# Tuning an antibody Fv against a NifU-like protein

A glutamate on one strand of the target, surrounded by light-chain side chains, is the landmark of this binding site. The target is an Fe-S cluster formation NifU-like protein from Rhodospirillales, possibly a single domain of it.

Target sequence: MNEELYGEAIKDLAAREPVVLDGADASATLDNPLCGDRVTLDVRMEGGRVAAIGHRVKGCLLCKAAATLAAGTAPGLGAEGAARLLDQVSNMLKTGAEPALPALAAFIPVRPHKSRHACVLLPFKALAKVLAAPIP

Starting Fv: VH: QVQLVQSGAEVKKPGSSVKVSCKASGYIDINSLISWVRQAPGQGLEYLGYINIFFGLKNYNDKFKGRVTITADKSTSTAYMELSSLRSEDTAVYYCARIGTRKSRGAFDVWGQGTMVTVSS VL: DVVMTQSPLSLPVTLGQPASISCRSSQSLLDSYGKNLLYWFQQRPGQSPRRLIYKASNRDSGVPDRFSGSGSGTDFTLKISRVEAEDVGVYYCMQSRELPYTFGQGTKLEIK

Backbone model:
Amino acid sequence: MNEELYGEAIKDLAAREPVVLDGADASATLDNPLCGDRVTLDVRMEGGRVAAIGHRVKGCLLCKAAATLAAGTAPGLGAEGAARLLDQVSNMLKTGAEPALPALAAFIPVRPHKSRHACVLLPFKALAKVLAAPIP
Amino acid sequence: QVQLVQSGAEVKKPGSSVKVSCKASGYIDINSLISWVRQAPGQGLEYLGYINIFFGLKNYNDKFKGRVTITADKSTSTAYMELSSLRSEDTAVYYCARIGTRKSRGAFDVWGQGTMVTVSS
Amino acid sequence: DVVMTQSPLSLPVTLGQPASISCRSSQSLLDSYGKNLLYWFQQRPGQSPRRLIYKASNRDSGVPDRFSGSGSGTDFTLKISRVEAEDVGVYYCMQSRELPYTFGQGTKLEIK
């Protein structure tokens, strides 16, 4: 039974309809080759910070839930903020650190399932990537 | 299509606090920021801060030195702005305004109707 | 903080004539994506502000085509080609390039 991985918070986050962004300043796509998950993030930027974000996800419930959370927390973040957020999620999963954001508590049941950590991290890695890439 | 509806006018004494609400009606996505802007009588507009309704991420204008607190209740799609240690200079209309929807082309595309806060002895 | 300076602060205009409002910022509003993070708002008497122009030159949906924005970097202009009675109000520029977001002082447009 997958009940211990898929609590009500995960199901709620995964069920939310992704925002389709009308115009973007930057985009990033990341794949997880082990599970086939794919996340695309599109951002509009203002003053070096995310003003609006859209996402598209092909993948499991964990990846969809994590993508919703990453997209929902992105407005107001710059490159350093996104990198800190990625580190916070990674530490919460890998070292048992207390969740920096209340919504991250939804992923505490994933801690003992090391093969599933990548599903949760992928959208946050995509966010860090899209905000780290300067305009050429 | 999206409307921001604010709580009613308030009359307050110096030294007290006021809490203004801003309810988003219609569809509002998880990316939305609600910002607060005030306007003293006969004067211009002044930015106070913003919040993401669903996840609580915030920014504050340092000018208010911790007197402003912005919060949200995602279950009701409502943002709140609380201003403490009120002074007569805080008499103003307080507006909420939205940032960051799929039709947004930048800052402050939708505004609430405003809430008059009067601070007098 | 980025200082936004409007001129004129008071603008009496004859109906049907053009109007022009200047906004100058204390630093460039151009971002690394080539966008000018400058906005124009209209506030009619007794009403909330309404956005007219986003990112210096783009007219919002429902805004009459007699309104136009131009400029880049530190110097920006809002123009009304033919002023109508409904255009009475105060006009503000605002920058979102840096936090805190800051507004110009406002330009009061009146019919003379």

Every structure and every gain or loss in binding here is computed, and none has been checked by experiment. Numbering runs sequentially along each chain and follows no antibody scheme. Antibody residues are marked heavy or light, and the rest belong to the target. Each variant is compared with the parent sequence, meaning the best design so far.

## The CDR3 loops and the target's strands

Heavy G100V replaces a CDR-H3 glycine that just grazes target A51 and A52. It is predicted to be severely harmful and is dropped. No reliable pose emerges, but a plausible reading is that valine lacks room or cannot adopt the glycine's backbone shape.

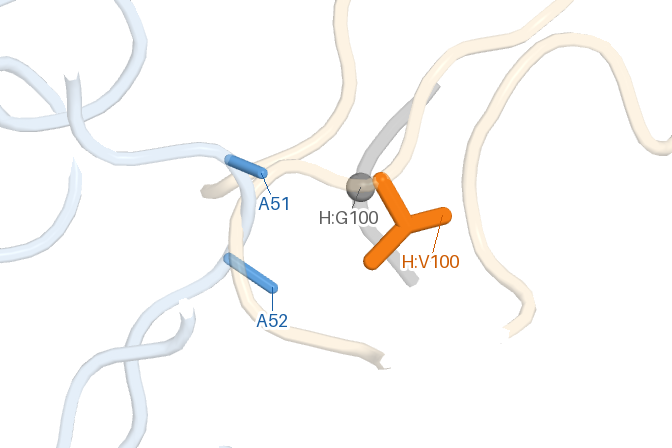
Heavy G100V is overlaid on the parent pose near target A51 and A52, with the old side chain gray, the new one orange and target residues blue. In every panel, a dashed line is a polar contact in that particular model; the text follows the consensus of the predictions, so the two can differ.

Heavy D29S + light E98R changes an aspartate resting on target V19 and a glutamate at the edge of R49. This pair, too, is predicted to be very harmful, and its binding geometry is uncertain. Placing arginine near R49 could cause repulsion, though either mutation might be responsible.

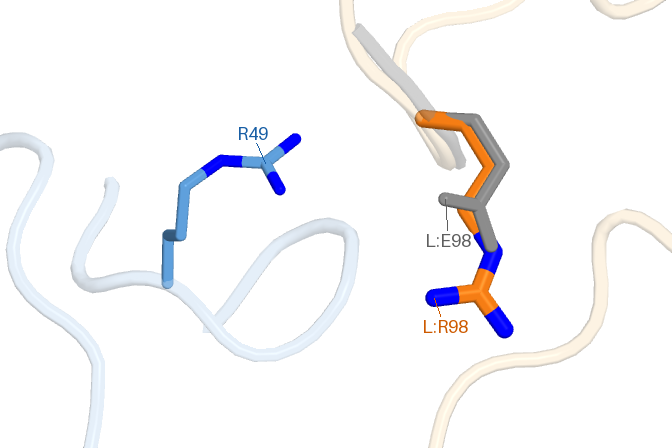
Light E98R is overlaid on the parent pose beside target R49.

Light R97Q alters a CDR-L3 arginine in marginal contact with target G47 and R49. The mutation is predicted to be helpful and enters the parent sequence. The glutamine's backbone hydrogen-bonds to R49, and light K35 gains a bond to the M45 backbone, while heavy R105 loses its salt bridge to D22. Removing positive charge near R49 probably lets the loop settle.

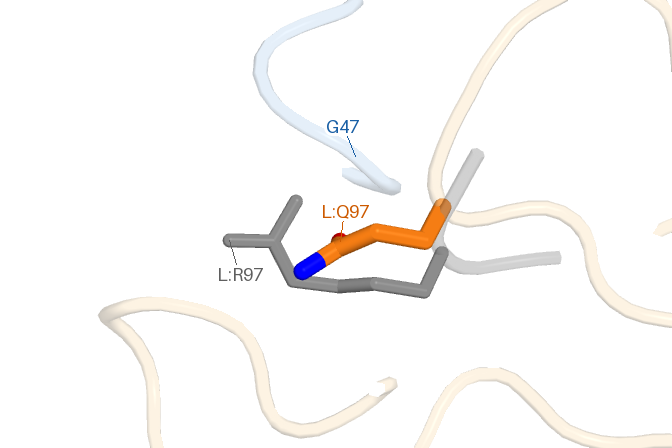
Light R97Q is shown with target G47.

## The CDR1 loops and their neighbors

In light D31W + Y39N, the original aspartate skims target M45, E46 and G47, and the tyrosine packs against E46 and hydrogen-bonds to it. The combination is predicted to be strongly harmful, so the parent sequence stands. Without a dependable pose, crowding by tryptophan and loss of the tyrosine's reach are only possibilities.

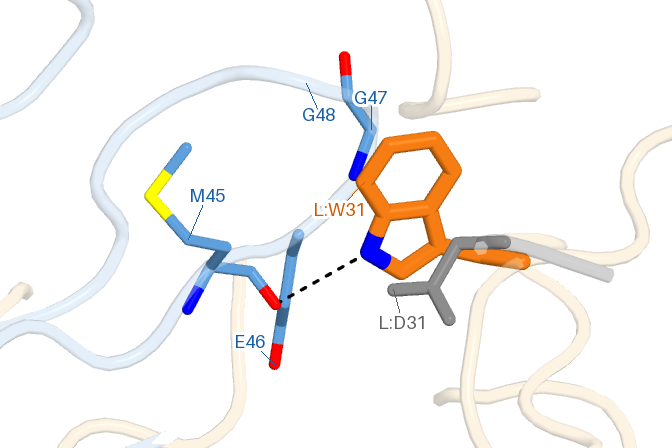
Light D31W is shown beside target M45, E46, G47 and G48.

Heavy N31Q + L57I involves an asparagine that touches target I53 and bonds to its backbone, and a leucine lying on T73 and L101. Predicted to be helpful, both mutations are carried forward. Glutamine keeps the I53 interactions and adds P75, while isoleucine keeps the leucine's partners. The longer amide may fit better, but its contribution is not isolated.

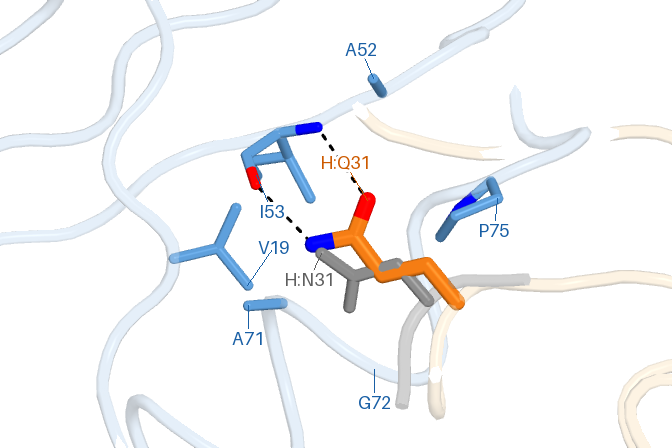
Heavy N31Q is shown among target residues including I53, G72 and P75.

Light Y33K replaces a ring that lies against target D25, M45 and I135. This is predicted to be harmful and is not kept. Lysine forms a salt bridge with D25 but gives up M45 and I135, light K35 loses its own D25 bridge, and some heavy-chain packing disappears. The lysine seems merely to take over a neighbor's job at the cost of nonpolar contact.

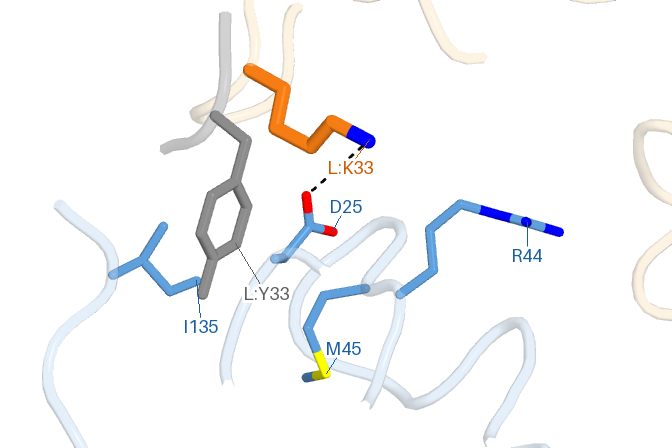
Light Y33K is shown with target D25, R44, M45 and I135.

## Around target E46 and D25

Heavy T101S + light Q97M changes a threonine that brushes target R44 and A52, and the glutamine whose backbone bonds to R49. The pair is predicted to be harmless but brings no gain, leaving the parent sequence unchanged. Serine remains peripheral and methionine retains the bond, as one might expect of a main-chain interaction.

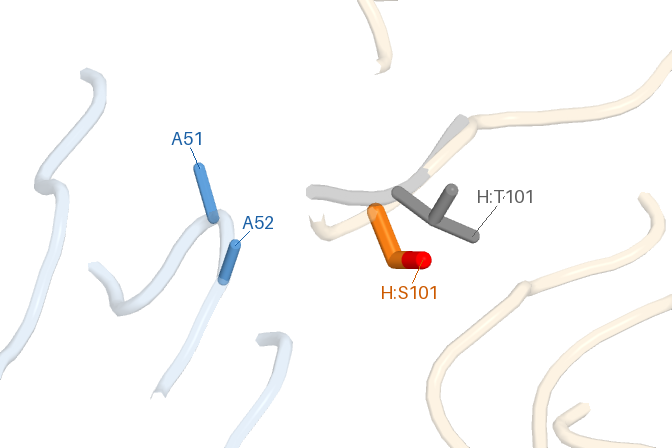
Heavy T101S is shown near target A51 and A52.

In heavy K58T + G106S, the lysine has no persistent target partner and the glycine only just reaches E46. This variant is predicted to be helpful and becomes the parent sequence. The new serine hydrogen-bonds to E46 as light S96 lets go of it, and heavy I30 gains packing on T68 and G72. A hydroxyl suits the carboxylate, making serine the likelier contributor, although the threonine could act indirectly without contacting the target.

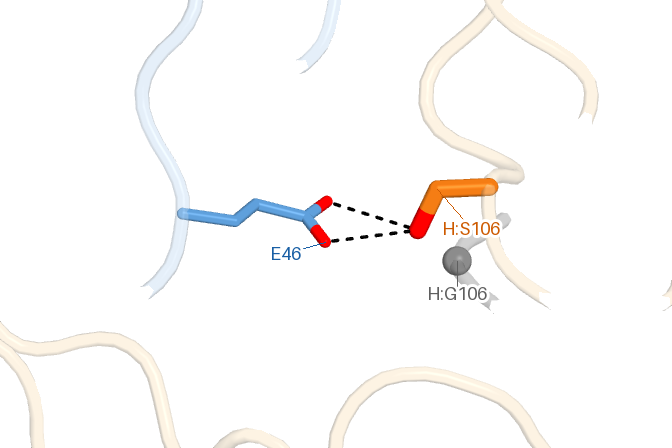
Heavy G106S is shown next to target E46.

Light L37T shortens a side chain that leans on target E46. The change is predicted to be neutral and is not adopted. Threonine still meets E46, as do light Y39 and S96 now, but the light K55 salt bridge to E46 and the heavy T101 backbone bond to R44 are lost. These shifts may roughly cancel.

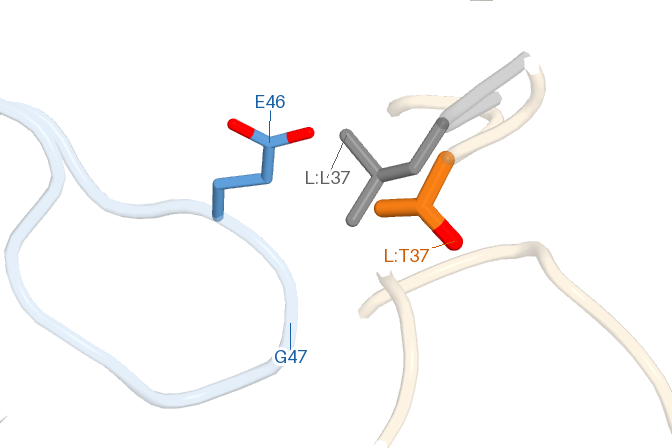
Light L37T is shown with target E46 and G47.

Light K35R swaps out a lysine that forms a salt bridge with target D25 and bonds to the M45 backbone. Arginine is predicted to be harmless, with no advantage, so lysine stays. Both interactions survive, suggesting that either positive hydrogen-bond donor serves.

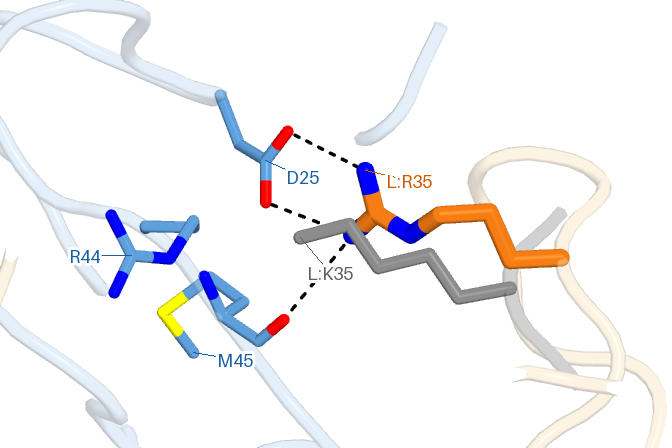
Light K35R is shown with target D25, R44 and M45.

Heavy F54I + light Y33F alters two rings, the first against target R16 and the second against D25, M45 and I135. Predicted binding is essentially unchanged, and the parent sequence is retained. Isoleucine still contacts R16, and phenylalanine keeps D25 and M45 while trading I135 for P136. The tyrosine hydroxyl therefore looks dispensable.

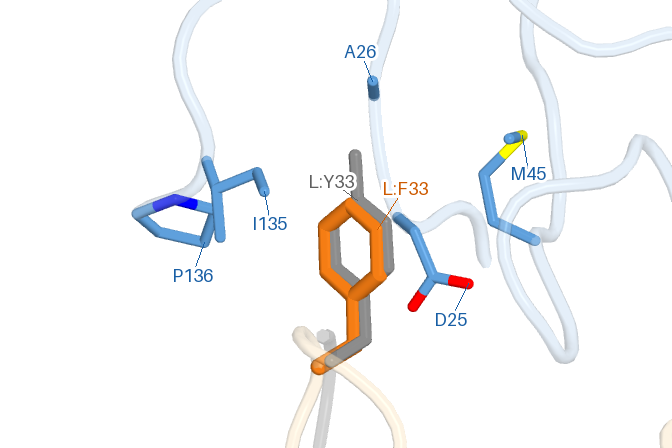
Light Y33F is shown with target D25, A26, M45, I135 and P136.

## The heavy-chain patch and the light-chain rim

Heavy I30E + Q31N changes an isoleucine touching target R16, T68 and G72, along with the glutamine on I53 and P75. Together they are predicted to be very harmful and are discarded. Glutamate pairs with R16 but leaves T68 and G72, asparagine keeps the I53 backbone bond, and light K55 loses its E46 bridge. Partly burying a charge may cost more than the new bridge repays, and shortening the amide may add to the penalty.

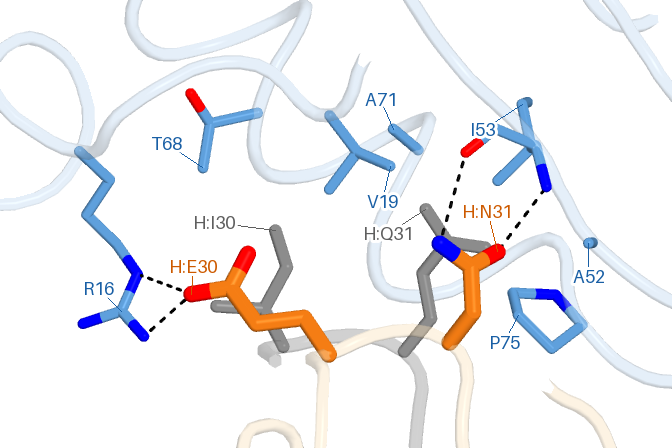
Heavy I30E + Q31N is shown among target residues including R16, I53, T68 and P75.

Heavy F54W + light K35W replaces the phenylalanine on target R16 and the lysine that holds D25 and M45. The variant is predicted to be harmful and is set aside. Heavy W54 still meets R16, but light W35 makes only glancing contact, and the light K55 bridge to E46 also goes. Losing the polar interactions of light K35 is the simplest explanation.

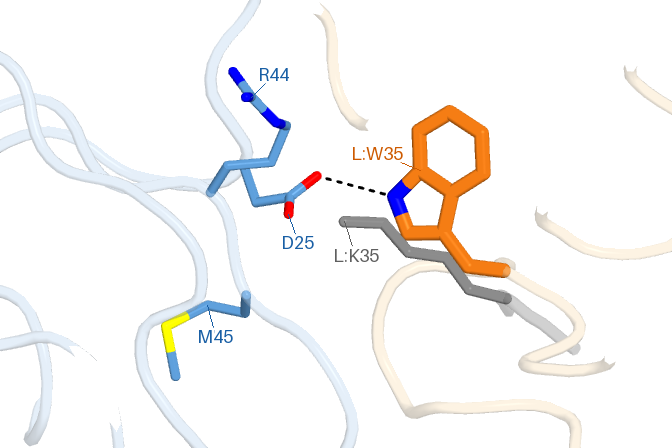
Light K35W is shown beside target D25, R44 and M45.

Heavy I30L + R105S changes the isoleucine on target R16, T68 and G72, plus an arginine that now has no stable partner. The pair is predicted to be helpful and joins the parent sequence. Leucine retains only R16, serine makes no lasting contact, and heavy F54 and R102 lose interactions. The contacts do not explain this gain.

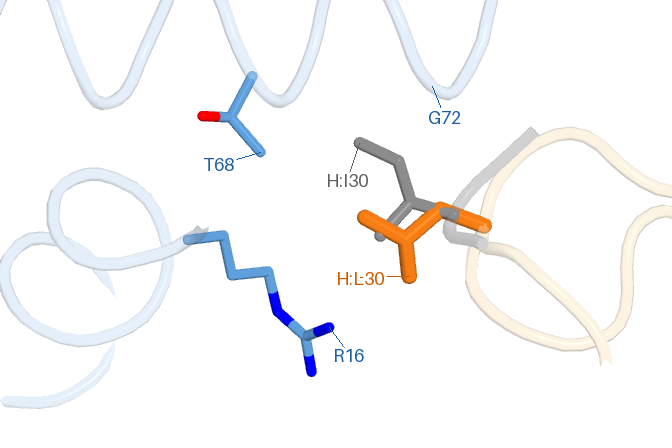
Heavy I30L is shown with target R16, T68 and G72.

Heavy T101W + light K35M replaces a threonine whose backbone bonds to target R44, and the lysine on D25 and M45. This combination is predicted to be harmful and is not carried forward. Tryptophan keeps the backbone bond and adds packing on V19, L21 and A52, but methionine disengages and light D31 loses its bond to the G47 backbone. The extra packing may fail to offset those polar losses, though the tryptophan's own effect is unknown.

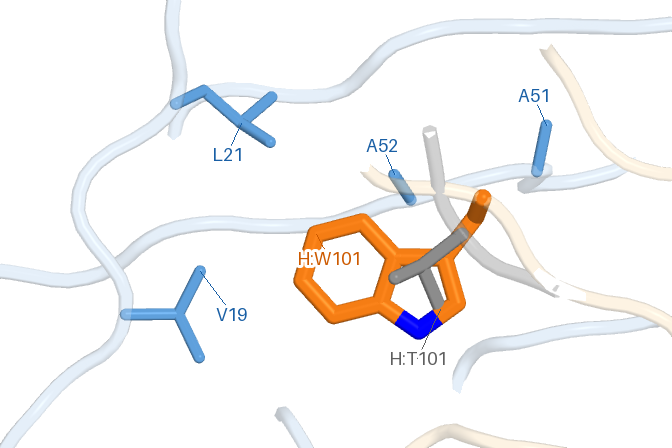
Heavy T101W is shown with target V19, L21, A51 and A52.

In heavy Q31M + light S32W, the glutamine bonds to the target I53 backbone and touches I53 and P75, while the serine rests on I135. These mutations are predicted to be harmful together, and the parent sequence holds. Methionine spreads over V19, I53, A71, G72 and P75 without the hydrogen bond, tryptophan stays on I135, and light D31 again loses G47. Broader contact seems a poor substitute for those bonds, although the tryptophan's bulk could also matter.

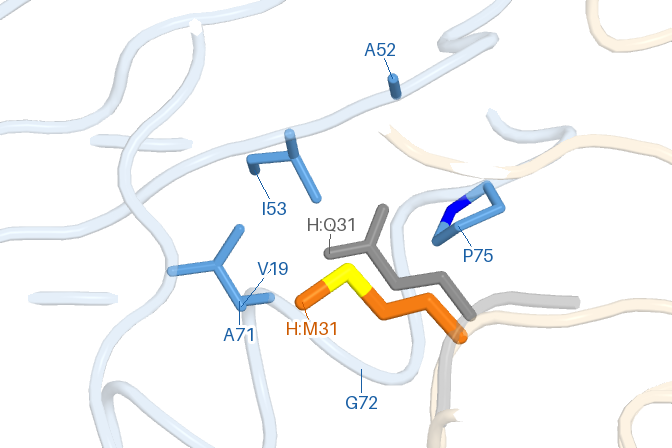
Heavy Q31M is shown among target V19, A52, I53, A71, G72 and P75.

## The whole interface

The best design carries heavy I30L + N31Q + L57I + K58T + R105S + G106S and light R97Q. It is predicted to bind far better than the starting Fv, with a confidently modelled interface.

Best sequence: VH: QVQLVQSGAEVKKPGSSVKVSCKASGYIDLQSLISWVRQAPGQGLEYLGYINIFFGITNYNDKFKGRVTITADKSTSTAYMELSSLRSEDTAVYYCARIGTRKSSSAFDVWGQGTMVTVSS VL: DVVMTQSPLSLPVTLGQPASISCRSSQSLLDSYGKNLLYWFQQRPGQSPRRLIYKASNRDSGVPDRFSGSGSGTDFTLKISRVEAEDVGVYYCMQSQELPYTFGQGTKLEIK

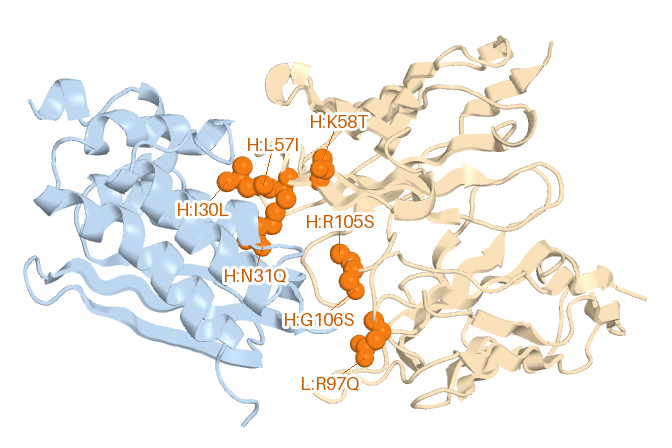
The whole complex is shown with the target pale blue, the Fv pale orange and side chains that differ from the start as orange spheres.

On the heavy chain, the predictions favor a nonpolar residue at position 30 and an amide at 31, with glutamine reaching both the target I53 backbone and P75. Heavy F55 and I57 cover the helical patch around T73, and heavy N52 bonds to the G72 backbone, although heavy 52 and 55 are never varied. Heavy 100 does much better as glycine than as valine, and a small hydroxyl at heavy 106 appears to suit E46.

On the light chain, they favor an aromatic ring at 33, lysine or arginine at 35 for target D25 and M45, and an uncharged residue at 97 beside R49. Light L37 and K55 flank E46, while light L99 lies against R49. The predictions argue against positive charge near R49, charge at heavy 30, and trading the polar bonds of heavy 31 or light 35 for nonpolar bulk, though much of that evidence comes from paired mutations.